# Remodelling a nanobody interface on a HicB-like antitoxin domain

The target is the HicB-like antitoxin of toxin-antitoxin system domain-containing protein, and the binder is a nanobody. Both chains are numbered sequentially from their first residue.

Target sequence: MLSEPLAKTYPAVFQPEEGGGYFITFPDIQGAYTGINEEDISYGIAMAEEVLGIVLADYIEHEDPLPKPTPINEIKVENDSFTTFIRVNVAKYLKDTELVKKTLTIPKWADTLGKRAGMNFSVLLTEAIADKANDILHSNKSRK

Starting nanobody sequence: EVQLVESGGGLVQAGGSLRLSCVASGISISDSQLAWYRQPPGNERDWVATIFEERTMYADSVKGRFTVSRDNAKNTLYLQMNSLEPEDTATYYCWDLFGRIWGQGTLVTVSS

Folding the sequences together gives this model.
């Protein structure tokens, strides 16, 4: 479905720190890390989501390819560390949210079906772009 | 209004040392997550080091040689680079993650 067009999920590692709290890293995204001073995992997850969102938005805004997530079962952790998935809607962190008007032509059957389904065409188009554009920009044609 | 300005780059012989500075204005670095990145000629940006509160983190390629630090009174982020290698040649940038802003960069060239 088209409900979360830039929802991205990456594994994070929560490493306990001496004195309490966690150091939080993302194995696939160098430089994306944070930490919490107390053993409040819910707050740690919220911080991880914010950092992940900001870093991924920077990738998208600079047209850099997004790293592939490592399968969580392949991440080795030591001591009392654990892994968890962090999911974020990257669109929340993108800049340039000013609306622009586009005039488009679609087949009548698509217009009729979309109207019967109660779809908002602007939202649908925005979600489809968010979902597909990163893959198109980072196809083999970019030679990276 | 908000700016990060790097300085301290230059030409240095292999095995030498440099200290880079990143002076912030319009924000307080004490509440920020600050990082150093570098872009070698013709390559993408690589993460180097980050500081957040008392936490520091380093890329494997620079551990033991580079030290990130900050001076909250001077609103300045530092990168002390020791035992420099030709592979450290790059433009070095500072980044304020939560402020969403990059510095302009300072060039470091390490000759063999």
């Amino acid at each position: 479905m088209l409900s979360e067009p830039l929802a991205k999920t990456y594994p994070a590692v929560f490493q306990p720190e001496e004195g309490g709290g966690y150091f939080i890293t993302f194995p696939d995204i160098q430089g994306a890390y944070t930490g919490i001073n107390e053993e409040d995992i819910s707050y740690g997850i919220a911080m991880a989501e914010e950092v992940l969102g900001i870093v991924l938005a920077d990738y998208i805004e600079h047209e850099d390819p997004l790293p592939k997530p490592t399968p969580i079962n392949e991440i080795k952790v030591e001591n009392d560390s654990f892994t968890t998935f962090i999911r974020v809607n990257v669109a929340k962190y993108l800049k340039d949210t000013e609306l622009v008007k586009k005039t488009l032509t679609i087949p009548k059957w698509a217009d009729t079906l979309g109207k019967r389904a109660g779809m908002n065409f602007s939202v649908l188009l925005t979600e489809a772009i968010a979902d597909k554009a990163n893959d198109i920009l980072h196809s083999n044609k970019s030679r990276k | 209004e908000v700016q990060l300005v790097e300085s301290g780059g230059g030409l240095v012989q292999a095995g030498g040392s440099l200290r880079l500075s990143c002076v912030a204005s319009g924000i307080s670095i004490s509440d920020s997550q600050l990082a150093w990145y570098r872009q070698p000629p013709g390559n993408e940006r690589d993460w180097v080091a980050t500081i957040f509160e008392e936490r520091t983190m380093y890329a494997d390629s620079v551990k033991g040689r580079f030290t990130v630090s900050r001076d909250n009174a001077k609103n300045t982020l530092y990168l002390q680079m020791n035992s420099l290698e030709p592979e450290d040649t790059a433009t070095y940038y500072c980044w304020d993650l939560f402020g969403r802003i990059w510095g302009q960069g300072t060039l470091v060239t390490v000759s063999s």

Nothing below has been tested at the bench: the structures are computed models, and each verdict on a replacement is a computed one too.

## CDR2 on the strands, CDR3 on the helix

Step 1 makes two replacements in the starting design, R55I in CDR2 and W95M in CDR3. The binder's Arg55 forms a salt bridge with target Glu17, packs against Glu17, Phe23 and Gly35, and hydrogen-bonds through its side chain to Asn37 and to the backbone of Ile36. The binder's Trp95 lies on the target helix, against Ile54, Val55 and Asp58. The double variant underperforms the starting design in silico by a wide margin, so neither replacement is kept. The model does not place Ile55 or Met95 reliably, so their new contacts cannot be read. One likely factor is that isoleucine has no charge with which to answer Glu17.

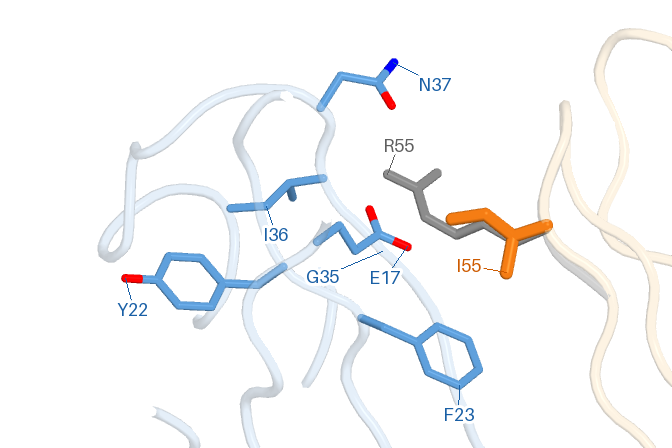
Close-up of R55I laid onto the earlier design's pose, with the old side chain in gray, the new one in orange and target residues, including Glu17, Phe23 and Asn37, in blue. These views use one predicted model apiece and draw its polar contacts as dashes; the text follows the consensus of the predictions, so the two can differ.

Step 2 stays in CDR2 with T50N and M57Q. In the starting design, Thr50 packs on target Tyr33 and hydrogen-bonds to it through its own backbone, while Met57 packs on Phe23 and Tyr33. This pair outperforms the starting design in silico, and both replacements carry forward into the running best. Asn50 still packs on Tyr33, and its side chain now hydrogen-bonds to the backbone of Gln30. Gln57 keeps Phe23 but not Tyr33. Nearby, the binder's Gln33 gains a hydrogen bond to Thr34, while Glu53 loses its bond to Asn37. Asparagine's polar amide probably suits the exposed backbone of this target loop, though the two replacements cannot be credited separately.

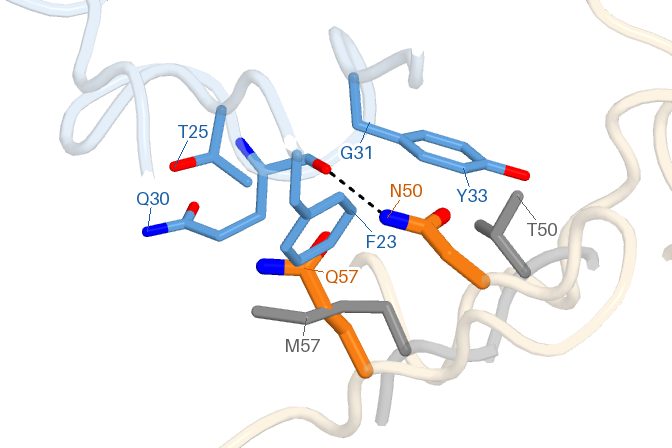
Close-up of T50N and M57Q, with target residues Phe23, Gln30, Gly31 and Tyr33 among those drawn.

Step 3 combines N50T, which restores the original residue, with E53H. In the running best, Asn50 holds the backbone of Gln30 and packs on Tyr33, and Glu53 only grazes Asn37. The variant falls far behind the running best in silico and is dropped. Thr50 recovers its backbone hydrogen bond to Tyr33 but loses the one to Gln30, and His53 finds no lasting partner on the target. Gln33 also gives up Thr34. Threonine's shorter side chain may not reach the partner that asparagine does, but E53H could share the blame.

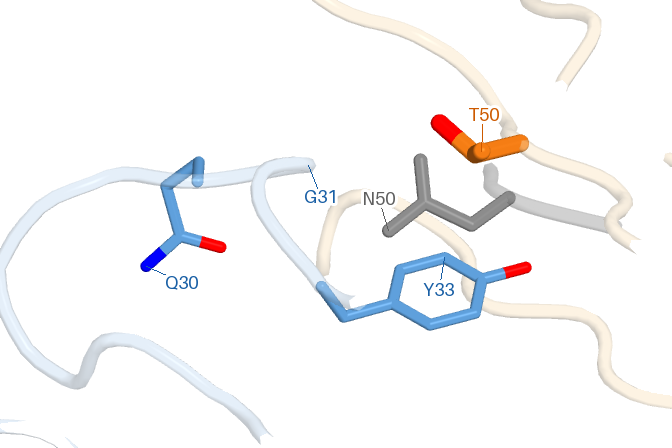
Close-up of N50T, with target residues Gln30, Gly31 and Tyr33.

Step 4 replaces two arginines, through R55S and R100Y. Arg55 now pairs with Glu17, packs on Phe23 and Gly35, and hydrogen-bonds to Asn37. In CDR3, Arg100 packs on Ile54, Tyr93 and Lys95. Its side chain bonds to the backbone of Tyr93 and its own backbone bonds to Lys95, yet its positive charge sits close to that lysine's. The result underperforms the running best heavily in silico, and the running best stands. Neither Ser55 nor Tyr100 is placed with confidence. Serine is small and uncharged, so losing the partner of Glu17 is a reasonable suspicion.

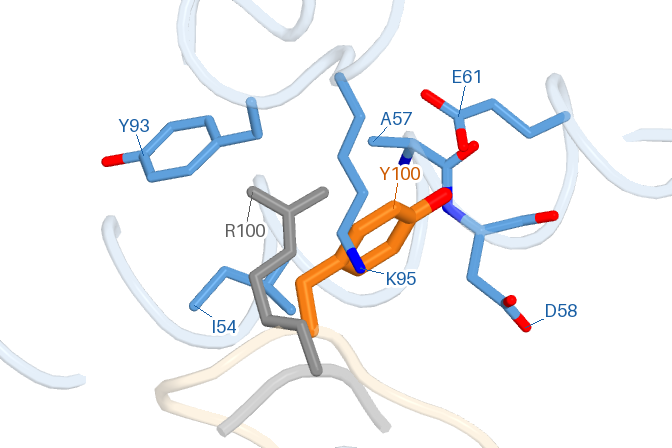
Close-up of R100Y, with target residues Ile54, Asp58, Tyr93 and Lys95 among those drawn.

## Phe98 and the helix, with Tyr33 alongside

Step 5 brings L34I in CDR1 and F98L in CDR3. Leu34 hydrogen-bonds through its backbone to target Tyr33. Phe98 packs on four helix residues: Met47, Glu50, Val51 and Ile54. In silico the variant underperforms the running best, though not drastically, and it is set aside. Ile34 barely meets Tyr33, and Leu98 keeps only Glu50. Asn50 also loses its hydrogen bond to Gln30. Leucine is smaller than phenylalanine and lacks its flat ring, which may explain the thinner cover on the helix.

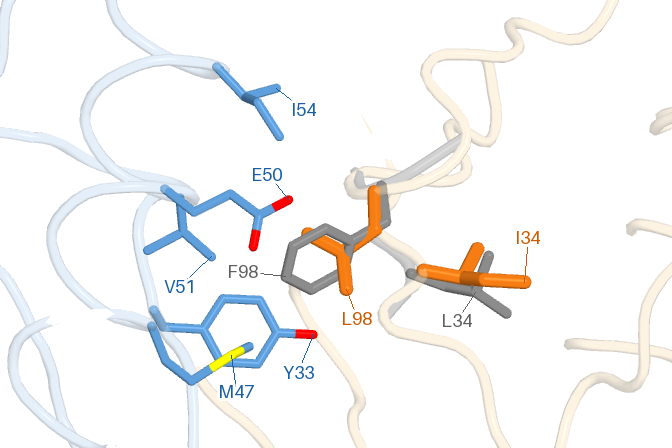
Close-up of L34I and F98L, with target residues Tyr33, Met47, Glu50, Val51 and Ile54.

Step 6 pairs R55Y with F98W. The old residues are the Glu17-pairing Arg55 and the same Phe98 on its four helix neighbours. Again the running best holds, as the variant underperforms it in silico by a clear but not extreme amount. Trp98 keeps all four of phenylalanine's contacts. Tyr55 packs on Glu17 and Phe23 and hydrogen-bonds to Glu17, but it no longer reaches Gly35 or Asn37. Exchanging a charged pairing for a neutral hydrogen bond is a plausible cost, although the larger ring at position 98 is not cleared.

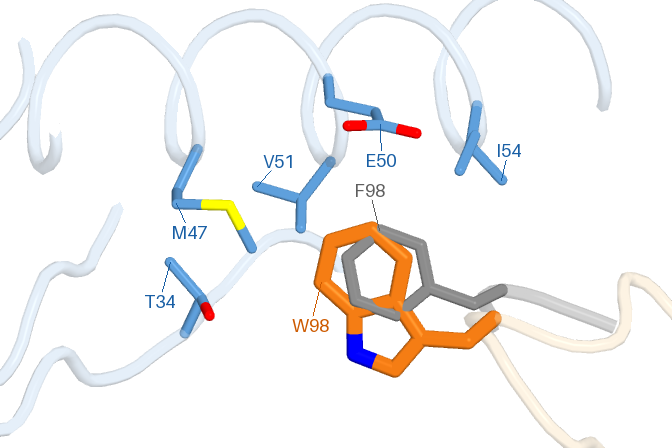
Close-up of F98W, with target residues Thr34, Met47, Glu50, Val51 and Ile54.

Step 7 introduces F52L in CDR2 and R100M in CDR3. Phe52 packs on target Tyr33 and Gly35, and Arg100 has the contacts with Ile54, Tyr93 and Lys95 described above. This variant underperforms by a large margin in silico and goes no further. The whole modelled pose shifts. Leu52 now packs on Phe23 and Thr34, while Met100 lies against Ile54, Val55 and Asp58 and has lost both hydrogen bonds. Methionine's side chain is nonpolar and cannot replace arginine's bond to the Tyr93 backbone, which may contribute to the drop.

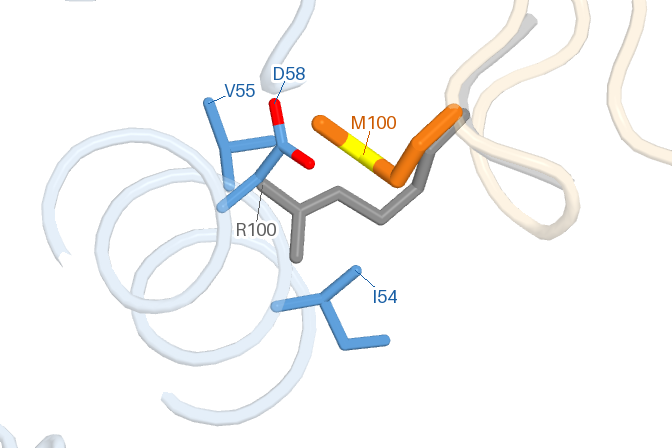
Close-up of R100M with the old binder laid onto the new pose, showing target residues Ile54, Val55 and Asp58.

## CDR1 at Tyr33 and the tip of CDR3

Step 8 tests Q33N together with L97A. Gln33 hydrogen-bonds through its side chain to the backbone of target Tyr33 and also to Thr34, on which it packs. Leu97 packs on Tyr33, Val51 and Ile54. The pair trails the running best by a wide margin in silico and is not adopted. Asn33 keeps the bond to the Tyr33 backbone but loses Thr34, and Ala97 is left with a faint touch on Ile54. Alanine's small side chain probably leaves the helix poorly covered; how much Q33N matters is still open.

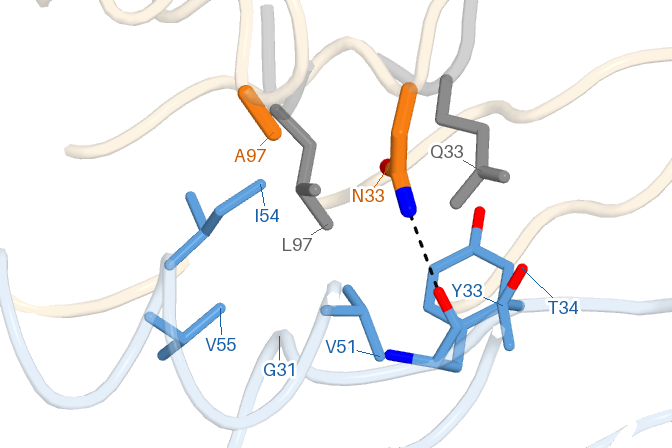
Close-up of Q33N and L97A, with target residues Tyr33, Thr34, Val51 and Ile54 among those drawn.

Step 9 makes two replacements within CDR3, L97M and R100K. Leu97 again covers Tyr33, Val51 and Ile54, and Arg100 is again bonded to Tyr93 and Lys95 despite the neighbouring like charge. The computed outcome is a large loss against the running best, which remains unchanged. Met97 moves its packing to Val51, Ile54 and Val55. Lys100 keeps Ile54 and the backbone bond to Lys95 but loses the side-chain bond to the Tyr93 backbone. Lysine also keeps a positive charge in the neighbourhood of Lys95, a likely handicap.

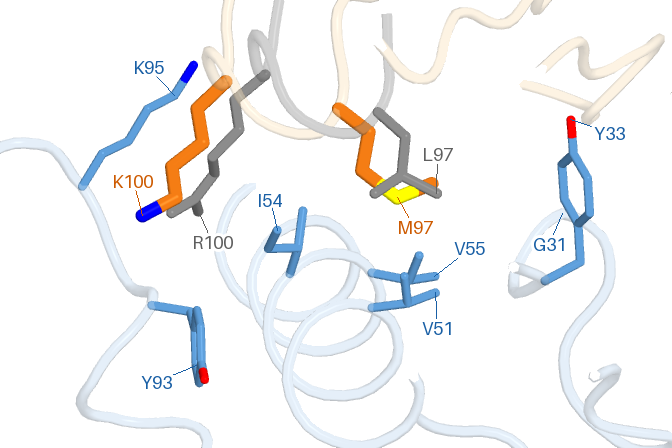
Close-up of L97M and R100K, with target residues Val51, Ile54, Tyr93 and Lys95 among those drawn.

Step 10 returns to Q33N, this time with R100Q. The residues being replaced are Gln33, bonded to Tyr33 and Thr34, and Arg100, bonded to Tyr93 and Lys95. The variant outperforms the running best in silico, so Asn33 and Gln100 join Asn50 and Gln57 in the new running best. Asn33 retains its bond to the Tyr33 backbone. Gln100 retains both of arginine's hydrogen bonds and its packing on Ile54 and Lys95, without the like charge. Asn50 now bonds to the backbone of Gly31 instead of Gln30. Keeping polarity while removing a repulsive charge is the likeliest benefit. Q33N has now appeared in both a losing and a winning pair, so it is not harmful in every setting.

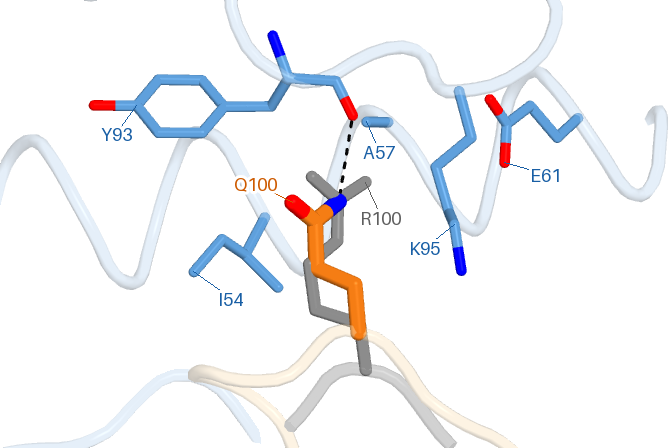
Close-up of R100Q, with target residues Ile54, Tyr93 and Lys95 among those drawn.

## Asn37 at one edge, Lys95 at the other

Step 11 applies E53D and Q100V. Glu53 hydrogen-bonds to target Asn37 in the running best, and Gln100 has the bonds to Tyr93 and Lys95 just described. In silico this version underperforms severely, and both replacements are discarded. The model gives no trustworthy position for Asp53 or Val100. Valine's side chain cannot form hydrogen bonds, so the link to the Tyr93 backbone would be lost, but the shorter acid at position 53 may matter as well.

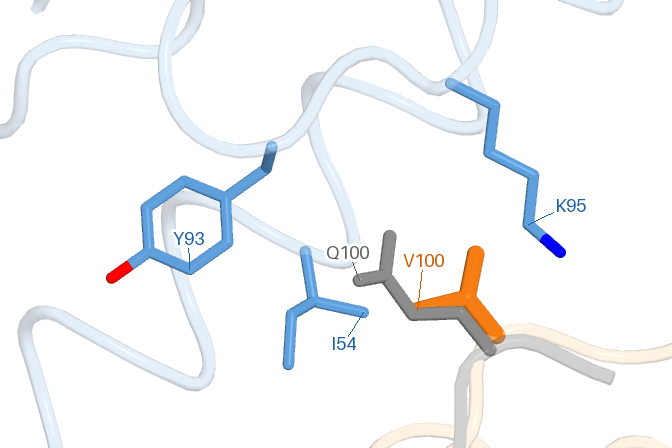
Close-up of Q100V, with target residues Ile54, Tyr93 and Lys95.

Step 12 reinstates two starting residues at once, N50T and Q100R. Asn50 packs on Gly31 and hydrogen-bonds to its backbone, and Gln100 spans Ile54, Tyr93 and Lys95. The double reversal lands far below the running best in silico, so Asn50 and Gln100 stay. Thr50 only skims Gly31 and Tyr33. Arg100 keeps Ile54 and its bond to the Tyr93 backbone but loses its contacts with Lys95. A positive charge returning to the lysine's side of the interface could account for part of this.

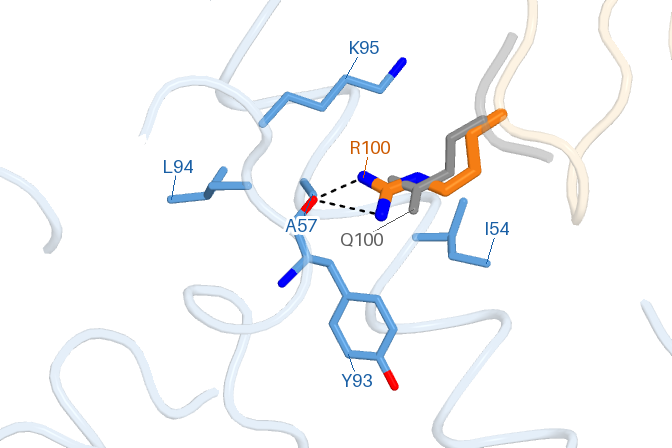
Close-up of Q100R, with target residues Ile54, Tyr93 and Lys95 among those drawn.

Step 13 consists of T56G and I101V. Neither old residue does much at the interface: Thr56 has no steady contact with the target, and Ile101 makes only a slight one with Lys95. Even so, the variant underperforms the running best by a large margin in silico and is rejected. Gly56 and Val101 touch the target no more than their predecessors did. Elsewhere, Asn50 loses its bond to Gly31 and Glu53 its bond to Asn37. The direct contacts of the replaced residues do not explain so large a drop.

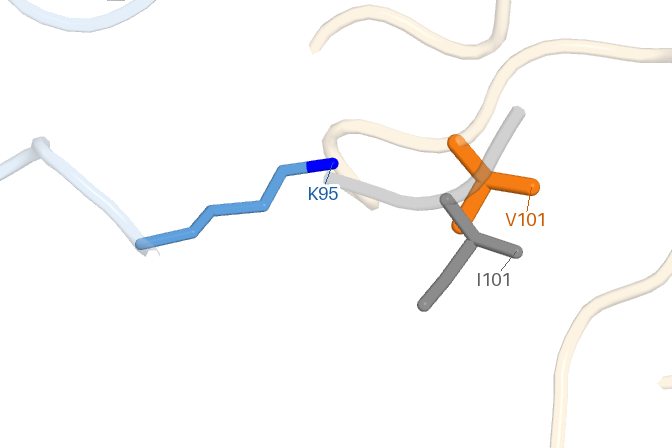
Close-up of I101V, with target residue Lys95.

## Gly31, Tyr33 and the faces beside them

Step 14 puts back the earlier residues at two positions, N33Q and N50T. Asn33 bonds to the backbone of target Tyr33, and Asn50 to that of Gly31. The running best survives, with the variant underperforming it in silico to a moderate degree. Gln33 makes the same bond as Asn33, whereas Thr50 barely meets Gly31 or Tyr33. The lost hydrogen bond at position 50 is the more visible change, though this does not prove it is the cause.

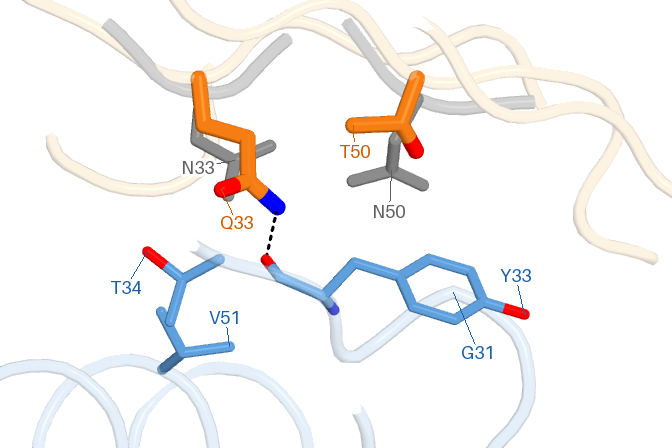
Close-up of N33Q and N50T, with target residues Gly31, Tyr33, Thr34 and Val51.

Step 15 places two nonpolar residues in CDR2, N50F and R55V. Asn50 is bonded to Gly31, and Arg55 has its full set of partners: Glu17, Phe23, Gly35, Ile36 and Asn37. The variant underperforms the running best in silico, clearly but not hugely, and is left behind. The pose shifts. Phe50 packs on Phe23, Tyr33 and Thr34, and Val55 still packs against all five of arginine's partners. Contact is therefore plentiful, but the salt bridge and the side-chain hydrogen bonds are gone, which suggests that packing alone does not make up for lost polar pairing.

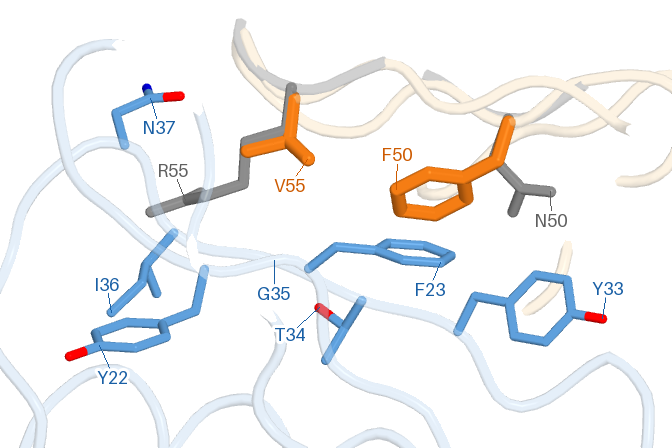
Close-up of N50F and R55V with the old binder laid onto the new pose, showing target residues Phe23, Tyr33, Gly35 and Asn37 among those drawn.

Step 16 couples F52L with L97W. Phe52 packs on target Thr34 and Met47, while Leu97 now makes only light contact with Gly31, Val51, Ile54 and Val55. The variant underperforms the running best greatly in silico and is not carried forward. Neither new side chain has a dependable position. Tryptophan is much bulkier than leucine and may not fit here, but the loss of phenylalanine's ring at position 52 is an equally open explanation.

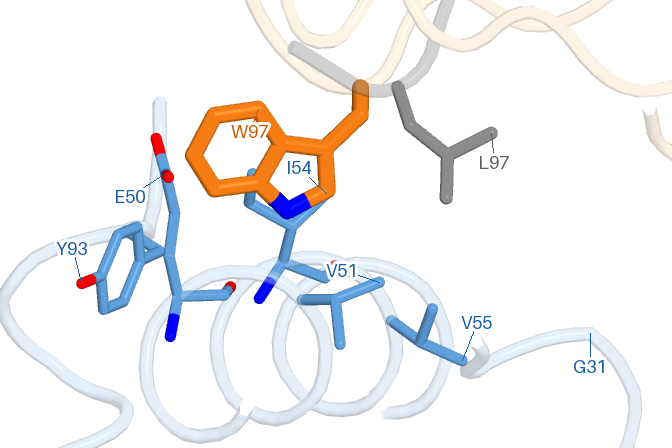
Close-up of L97W laid onto the earlier design's pose, with target residues Gly31, Val51, Ile54 and Val55 among those drawn.

Step 17 joins N33A to Q100K. Asn33 holds the backbone of target Tyr33, and Gln100 holds Tyr93 and Lys95. In silico the pair underperforms by a wide margin, leaving the running best as it was. Ala33 packs on Tyr33 but has lost the side-chain hydrogen bond, and Lys100 keeps only Ile54. Both new side chains give up polar links, and lysine also puts a positive charge back near Lys95; any of these changes could contribute.

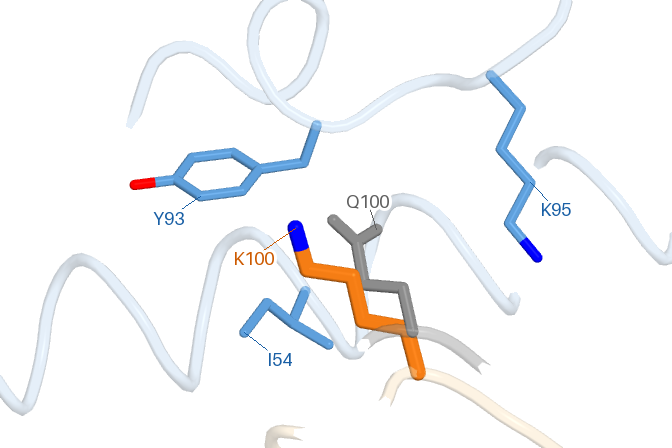
Close-up of Q100K, with target residues Ile54, Tyr93 and Lys95.

The best design overall is therefore the one formed at step 10. It carries Q33N, T50N, M57Q and R100Q, and it outperforms the starting design in silico, with moderate confidence in its modelled interface.

Final nanobody sequence: EVQLVESGGGLVQAGGSLRLSCVASGISISDSNLAWYRQPPGNERDWVANIFEERTQYADSVKGRFTVSRDNAKNTLYLQMNSLEPEDTATYYCWDLFGQIWGQGTLVTVSS

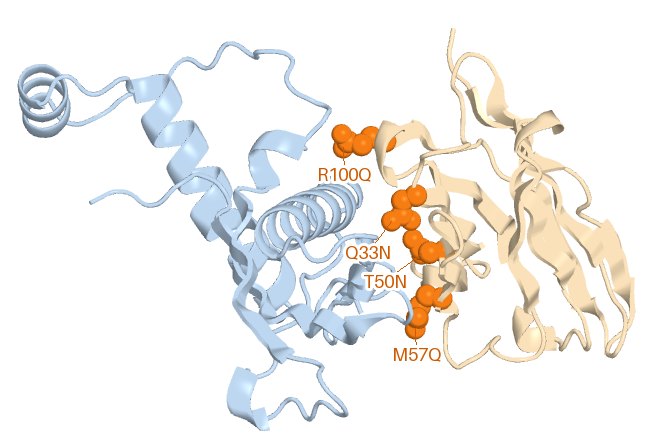
The whole final complex, with the target in pale blue, the binder in pale orange and the side chains that differ from the start shown as orange spheres.

## What this target wants from a binder

Every step changes two residues, so these lessons are what the predictions favor, not proven effects of single residues.

At position 55, they favor a long, positively charged side chain that can pair with target Glu17 and reach Asn37. Isoleucine, serine, tyrosine and valine all appear in losing pairs, even where packing survives. At position 50, asparagine is favored for its hydrogen bond to the loop backbone at Gln30 or Gly31. Threonine loses in three different pairings, and phenylalanine in one.

Position 100, beside Tyr93 and Lys95, appears to want a side chain that is polar but uncharged. Glutamine fits that description. Arginine and lysine bring unwelcome positive charge, and the nonpolar methionine and valine cannot bond to the Tyr93 backbone. Tyrosine also loses, so polarity alone may not be enough.

The helix around Val51 and Ile54 favors phenylalanine at position 98, since both leucine and tryptophan lose there. Leucine at 97 is best left alone, as alanine, methionine and tryptophan all come with large drops. Phenylalanine at 52 and tryptophan at 95 also look worth keeping, on thinner evidence.

At position 33, a side chain that bonds to the Tyr33 backbone seems useful. Asparagine and glutamine both do this, so the choice between them is unsettled. Glutamate at 53 is favored over histidine and aspartate, and glutamine at 57 has support only alongside T50N.

The main things to avoid are an uncharged residue facing Glu17, a positive charge beside Lys95, and greasy packing bought at the price of polar pairing.